Researcher: How does this antibody Fv sit on its target, a Pasteurellaceae lysozyme?

Target: MKISEKGINHIIRDEGERLMAYQDIVGIWTIGVGHTGFVDGKPVARGMTITKEKSREILKVDLARFEKAVNANVKVPLTQNQFDALVSLAFNIGEGAFSRSTLVRKLNAGDYQGASQQFLVWKNAGGKVSQGLLNRRKREKALFDE

Starting design: VH: QVQLQESGPGLVAPSQSLSITCTVSGFSPTNYLDNWVRQPPGKGLEWLGMIDEDGFTLYNSALKSRLSISKDNSKSQVFLKMNSLHTDDTARYYCARTYLLALAYWGQGTTVTVSS VL: DIVLTQSPASLSASVGETVTITCRASGNIHNKLAWYQQKQGKSPQLLVYYASKLADGVPSRFSGSGSGTQYSLKINSLQPDDFGSYYCQHFYSLRTFGGGTKLEIK

Backbone model:
């Protein structure tokens, strides 16, 4: 499966979109929807700008490995909304953490409702509950449950 | 074609433990779950729990404290253990394997009577 | 969690009749529902999965339908071999069987 435009819009809302390069909290140059590294072979750096269309193109490329992670690890039928929610989660927590999660194990056992509740466990930053992460998890859970 | 056979003790005393073995033979598609289901005499079916290929288990919430499901993949066997038996645990016990999450393959079941 | 209420609990019908058995879920199960037939003294057998898909070898006079919280099994033109008990089961939040429907010959 592939992420839908609805799913992409959910990710952009949750991640934010910046069309001018900025430094994140640890000083890494970032642009678009959480994108680091290179744009068209040029390193992301001070003064770089991109169009909204370019930002969305970069995001679709960046999401490909998380789509692959969901497709490879989830062995039960998903609705498009469920798939989109899982890609959003994997994008945020990483494909390794996603693939080893209790969420995926419950989902593969046919416990969709138990898997839905497992979104809420991914709420910590720096050993503390992040209200921002919890709110994002609630939105992802709501999309999964639609 | 997948075949399942339950083997159990027949008669067990109250307060003791029940152990049942499900032996699976034949070819099965990947991504299956092995399940335990029981049926008291004259009553309906009750799902007890399941185990996946890797040993992950889920249980009926009402019975979870008394149940343990395990497996030995090298022998193609799945095990049910139930502790602290009551006479109400008298039932026919089935193992069943999923195909596409539905219980497609069933054993014949084994009757367990809990009595003094 | 999700409880299935099966109705009727028992049903008498004649060969050749059409019958419908219903299964109501206490919450949305997203078509993750199966139907099983159990003849007296035998193991259950899968009839329908994902609410409407017939298992291999099941006669086309059986059909499943429904969505959300309401599901049905329809048996057209009853045959002598169709009498027995019928169970619905969901597999959306763990697994739960309905209470069963006993189908008897009139």
């Amino acid at each position: 499966m592939k992420i839908s435009e609805k799913g992409i819009n959910h990710i952009i809302r949750d991640e934010g979109e910046r069309l001018m390069a900025y430094q994140d909290i640890v000083g890494i140059w970032t642009i678009g929807v959480g994108h680091t590294g290179f744009v068209d072979g040029k390193p992301v750096a001070r003064g770089m700008t991109i169009t909204k269309e370019k930002s969305r193109e970069i995001l679709k490329v960046d999401l490909a490995r998380f789509e692959k992670a969901v497709n490879a690890n989830v062995k039960v039928p998903l609705t498009q909304n469920q798939f989109d929610a899982l890609v959003s989660l994997a994008f945020n927590i990483g494909e390794g953490a996603f693939s080893r999660s209790t969420l995926v194990r419950k989902l593969n056992a046919g416990d969709y409702q138990g898997a839905s509740q497992q979104f809420l466990v991914w709420k910590n930053a720096g050993g503390k509950v992040s209200q921002g992460l919890l709110n994002r998890r609630k939105r992802e859970k709501a999309l999964f449950d639609e | 074609q997948v075949q399942l056979q339950e083997s159990g003790p027949g008669l067990v005393a109250p307060s003791q433990s029940l152990s049942i073995t499900c032996t699976v033979s034949g070819f099965s598609p990947t991504n299956y779950l092995d399940n335990w289901v029981r049926q008291p005499p004259g009553k309906g079916l009750e799902w007890l729990g399941m185990i996946d290929e890797d040993g992950f288990t889920l249980y009926n919430s009402a019975l979870k404290s008394r149940l343990s499901i395990s497996k030995d993949n090298s022998k193609s066997q799945v095990f049910l253990k139930m502790n602290s038996l009551h006479t109400d645990d008298t039932a026919r016990y089935y193992c069943a394997r999923t195909y596409l999450l539905a219980l497609a393959y069933w054993g014949q079941g084994t009757t367990v009577t809990v009595s003094s | 969690d999700i409880v299935l209420t099966q109705s009727p609990a028992s049903l008498s019908a004649s060969v050749g009749e059409t019958v419908t058995i219903t299964c109501r879920a206490s919450g949305n199960i997203h078509n993750k529902l199966a139907w099983y037939q159990q003849k007296q003294g035998k193991s259950p057998q899968l009839l329908v999965y994902y609410a409407s898909k017939l298992a291999d070898g099941v006669p086309s006079r059986f059909s499943g339908s429904g969505s959300g919280t309401q599901y049905s099994l329809k048996i057209n033109s009853l045959q002598p071999d169709d009498f027995g008990s019928y169970y619905c089961q969901h597999f959306y939040s763990l697994r739960t069987f309905g209470g069963g429907t006993k189908l008897e010959i009139k």

Modeller: With each chain numbered sequentially, heavy-chain D52 forms a salt bridge with target R105, while heavy-chain F56 lies against target R105 and K106. Light-chain Y92 pairs backbones with target Y112 and Q113. All structures and effects here are computed from predicted interfaces, not measured.

Researcher: What would you expect light-chain S93->R to do to binding?

Modeller: Probably weaken it. Serine hydrogen-bonds to target Q113, whereas the longer arginine reaches the backbone of target D145. The pose shifts, and heavy-chain D52 trades target R105 for K106. The site may lack room for arginine.

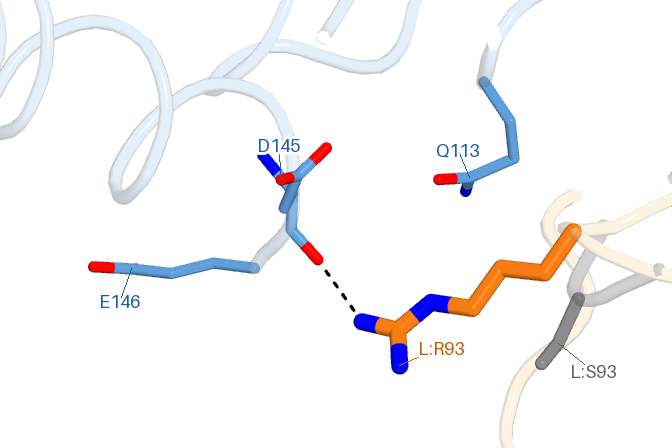
Light-chain S93->R, old side chain gray and new orange, with target Q113, D145 and E146 in blue. Each close-up shows one of several predicted models, with close polar atoms joined by dashes; a bond that most other predictions lack is treated as absent in the text.

Researcher: True or false: light-chain F91->L binds less tightly than the reference, our best design so far.

Modeller: False; it is predicted to bind more tightly and becomes the reference. Both side chains only graze target G110 and Y112, so the effect seems indirect, perhaps through loop settling. Some contacts go, but heavy-chain F56 gains target A109, and light-chain I2 and H30 gain target Q113 and E146, respectively.

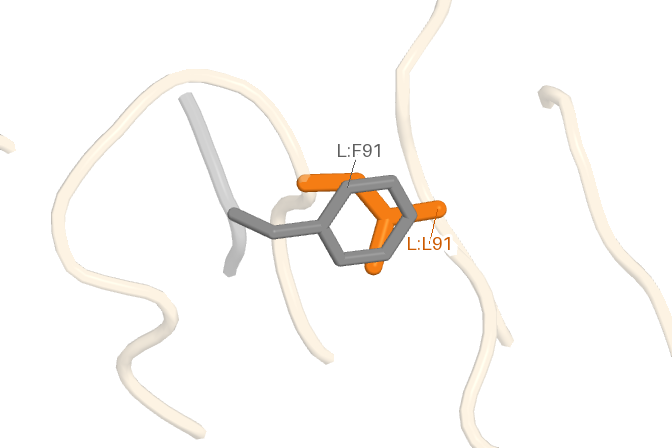
Light-chain F91->L, with no target residue close enough to draw.

Researcher: How does heavy-chain L58->I/L101->V with light-chain S93->H change affinity?

Modeller: It probably lowers it sharply. In the reference, the leucines cover target D111, V76 and Y112, and the serine hydrogen-bonds to target D111. This design has no dependable placement, and the three substitutions cannot be judged separately.

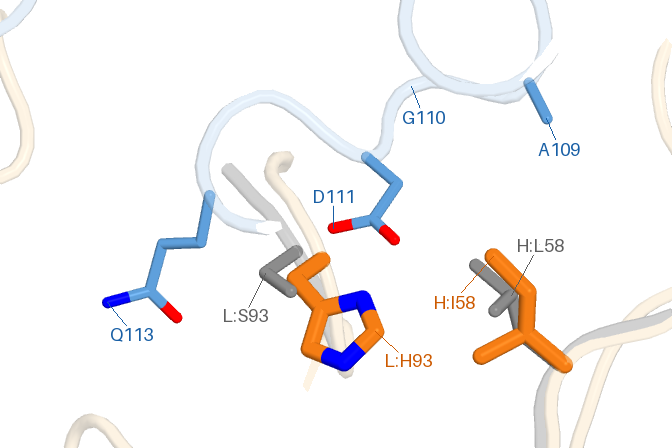
Light-chain S93->H and heavy-chain L58->I, overlaid on the reference pose near target A109, G110, D111 and Q113.

Researcher: In which direction does heavy-chain F56->E push binding?

Modeller: Steeply downward, in the prediction. The ring rests on target R105, K106 and A109. Glutamate might seem suited to two basic residues, yet no convincing complex emerges. Their long carbon stems probably favor a broad nonpolar partner.

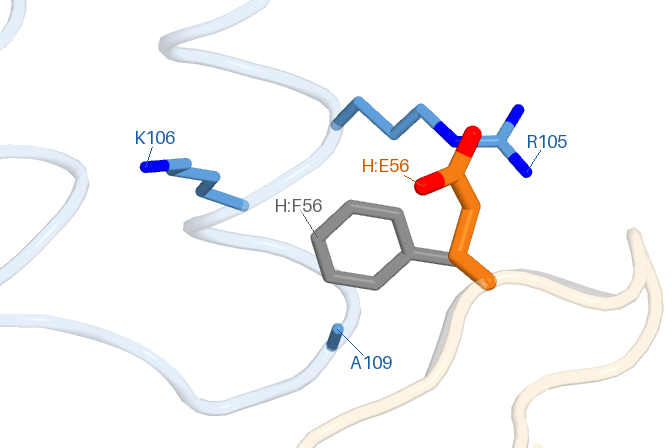
Heavy-chain F56->E, overlaid on the reference pose beside target R105, K106 and A109.

Researcher: Would swapping the reference for heavy-chain F56->K improve our hit?

Modeller: No, it is a large predicted setback, with the docking uncertain. Lysine removes the ring and brings positive charge toward target R105 and K106. Since both charges fare badly, the missing ring is the likelier shared cause.

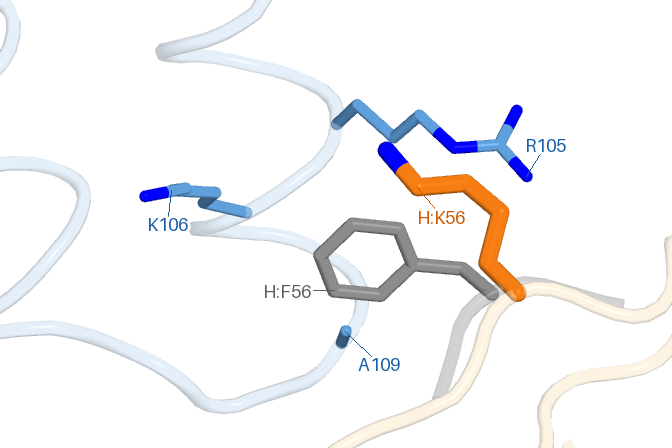
Heavy-chain F56->K, overlaid on the reference pose beside target R105, K106 and A109.

Researcher: What effect, if any, do you expect from light-chain H30->L?

Modeller: Probably much weaker binding. Histidine touches target T79 and hydrogen-bonds to the backbone of D145 and E146, at the target's C-terminus. Leucine's side chain cannot make such bonds and only brushes target Q82 and E146, which plausibly explains the drop. Light-chain Y92 also loses its bond to target Q82.

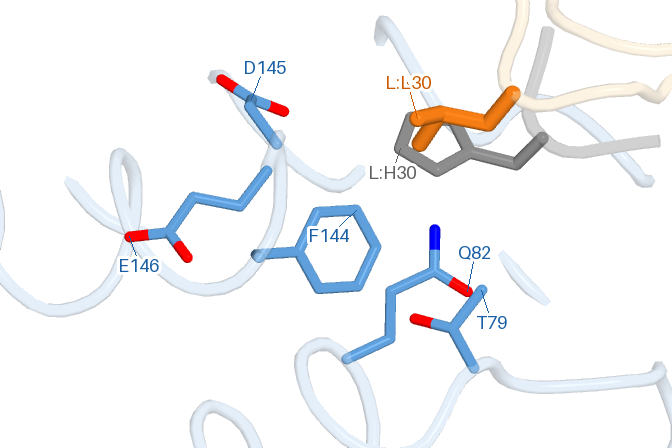
Light-chain H30->L near target T79, Q82, D145 and E146.

Researcher: True or false: heavy-chain F56->Y/L101->Y with light-chain L91->E binds less tightly than the reference.

Modeller: True; far less tightly, by prediction, and without a reliable pose. The design adds a hydroxyl by target R105 and K106, bulk by target V76, and charge near target G110 and Y112. Any of these could be responsible.

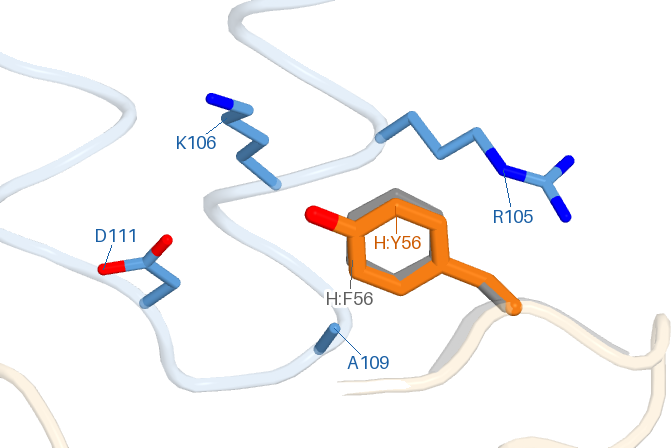
Heavy-chain F56->Y, overlaid on the reference pose near target R105, K106, A109 and D111.

Researcher: How does light-chain S93->G change affinity?

Modeller: It probably raises it, and this becomes the reference. Serine's contacts with target D111 and Q113 give way to a backbone-to-backbone hydrogen bond with target G110. Light-chain R95 gains a bond to the target's A109 backbone, and heavy-chain L101 regains target G110. Small, flexible glycine may let the loop nestle closer.

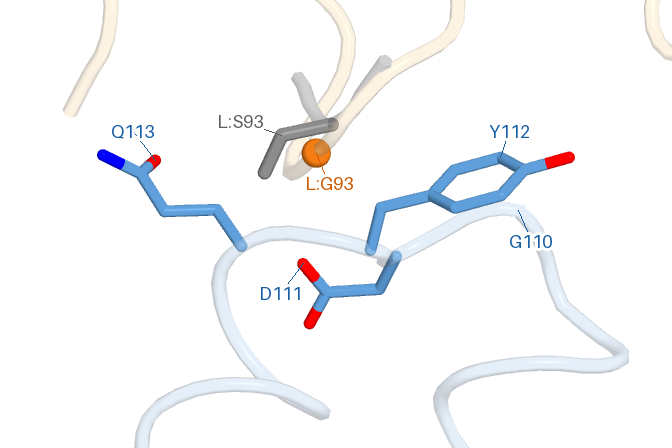
Light-chain S93->G beside target G110, D111, Y112 and Q113.

Researcher: Which way does heavy-chain N31->F push binding?

Modeller: Nowhere much; predicted binding stays put, and so does the reference. Asparagine touches target K75, while the ring also reaches V76 and N108. Light-chain R95 loses its bond to target A109, possibly offsetting the added coverage.

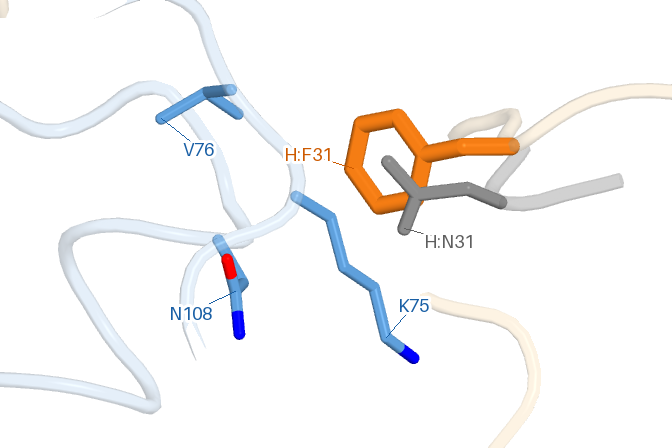
Heavy-chain N31->F with target K75, V76 and N108.

Researcher: Would adopting light-chain H30->K improve our hit?

Modeller: No, the prediction is a major setback. Lysine keeps contact with target T79 but lacks histidine's hydrogen bond to the target's E146 backbone, which may be the main cost. Heavy-chain N31 also loses target K75.

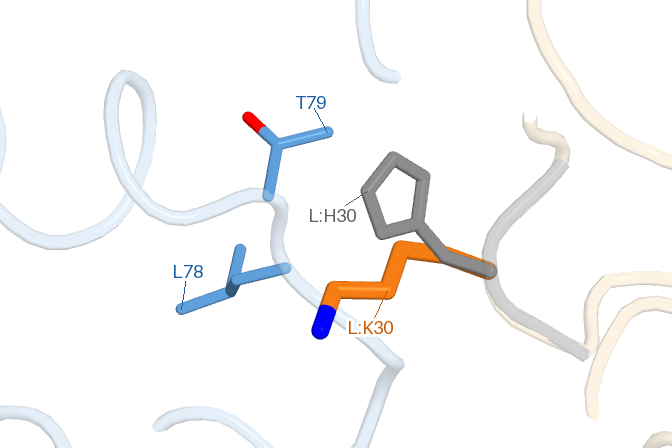
Light-chain H30->K near target L78 and T79, with the reference overlaid on the new pose.

Researcher: What would you expect heavy-chain N31->F/M50->L with light-chain H30->K to do to binding?

Modeller: Probably strengthen it, so all three enter the reference. Here the lysine hydrogen-bonds to the backbone of target D145 and E146, and the phenylalanine covers target K75 and N108. Leucine has less contact with target A109 than methionine does, while heavy-chain L58 now meets that residue. Neither N31->F nor H30->K helps alone, and M50->L is never isolated, so the credit belongs to the combination.

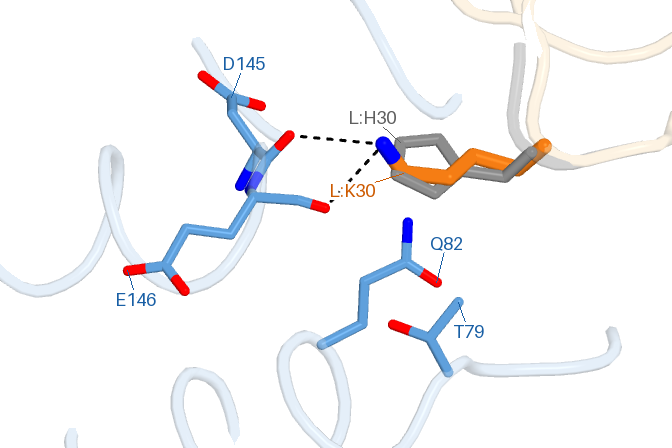
Light-chain H30->K with target T79, Q82, D145 and E146.

Researcher: True or false: heavy-chain F56->G binds less tightly than the reference.

Modeller: True, it is expected to bind far less tightly, with no trustworthy docking. Glycine leaves no side chain to cover target R105, K106 and A109. It adds no charge, which supports the idea that the ring itself matters.

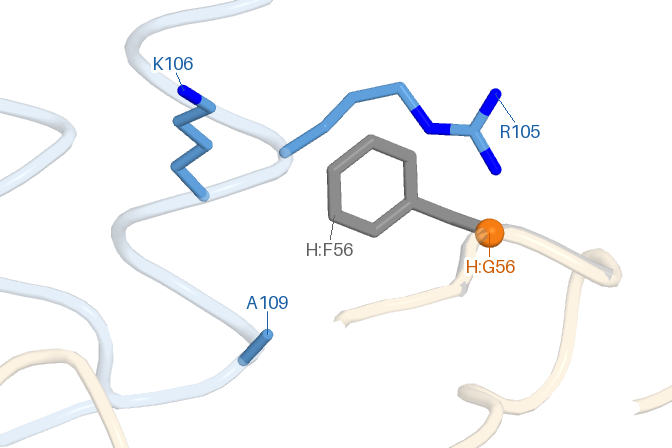
Heavy-chain F56->G, overlaid on the reference pose beside target R105, K106 and A109.

Researcher: How does heavy-chain L101->F change affinity?

Modeller: It probably lowers it. Leucine spans target V76 and G110; phenylalanine keeps V76 but exchanges G110 for P77. Both side chains are hydrophobic, so the difference is likely one of shape.

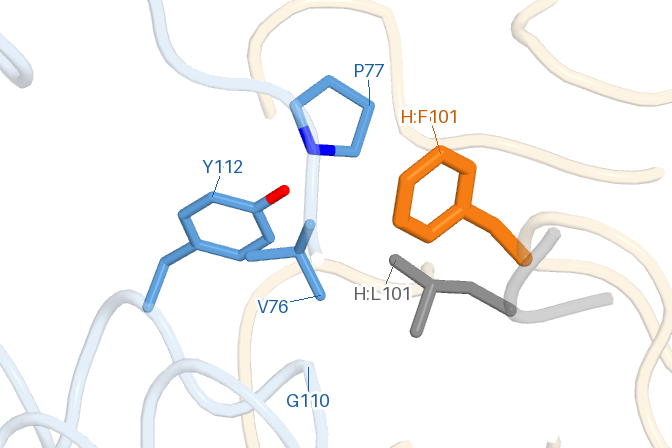
Heavy-chain L101->F among target V76, P77, G110 and Y112.

Researcher: In which direction does light-chain R95->N push binding?

Modeller: Far downward, as modelled, leaving the pose unresolved. Arginine hydrogen-bonds to the backbone of target A109 and G110, where a helix ends. Asparagine can also donate hydrogen bonds but is probably too short to reach.

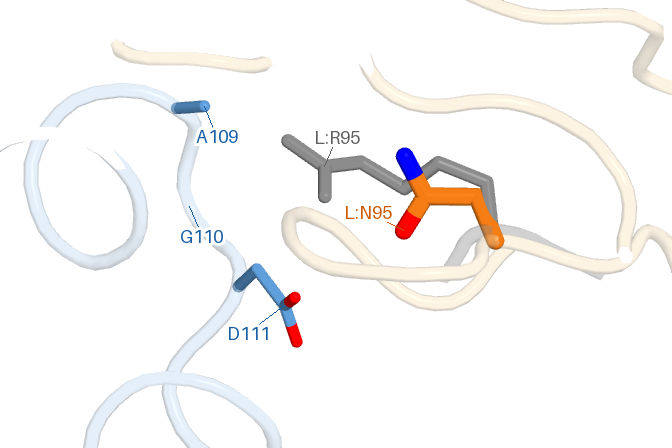
Light-chain R95->N, overlaid on the reference pose near target A109, G110 and D111.

Researcher: Which design comes out best overall?

Modeller: The one carrying heavy-chain N31->F/M50->L and light-chain H30->K/F91->L/S93->G. Its interface is confidently modelled, and its predicted binding is far better than the starting design's.

Final design: VH: QVQLQESGPGLVAPSQSLSITCTVSGFSPTFYLDNWVRQPPGKGLEWLGLIDEDGFTLYNSALKSRLSISKDNSKSQVFLKMNSLHTDDTARYYCARTYLLALAYWGQGTTVTVSS VL: DIVLTQSPASLSASVGETVTITCRASGNIKNKLAWYQQKQGKSPQLLVYYASKLADGVPSRFSGSGSGTQYSLKINSLQPDDFGSYYCQHLYGLRTFGGGTKLEIK

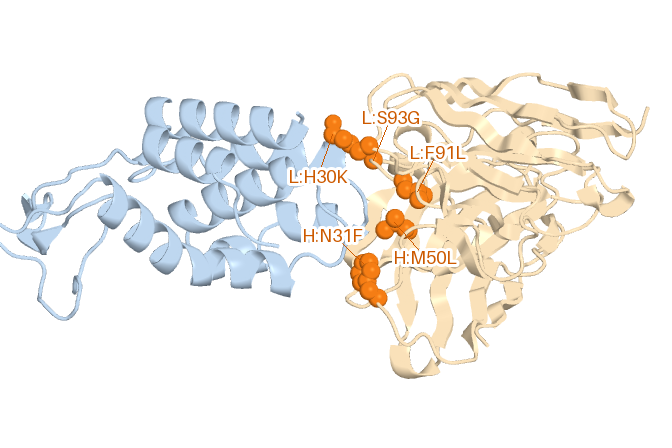
The whole final complex, target pale blue and binder pale orange, with side chains that differ from the start as orange spheres.

Researcher: So what does this target want from a binder?

Modeller: The predictions favor nonpolar cover combined with hydrogen bonds to the target's backbone. On the heavy chain, that means an aromatic ring at 56 over target R105, K106 and A109, and leucine at 101 against target V76 and G110. Heavy-chain D52 and light-chain Y92 keep their starting bonds, though neither is varied.

On the light chain, they favor leucine at 91, glycine at 93, and a long hydrogen-bond donor at 95 for target A109 and G110. Position 30 seems to need a donor that reaches the target's C-terminal backbone: histidine, or lysine alongside the two heavy-chain substitutions.

They disfavor charge or glycine at heavy-chain 56, phenylalanine at heavy-chain 101, leucine at light-chain 30, arginine at light-chain 93 and a shorter side chain at light-chain 95.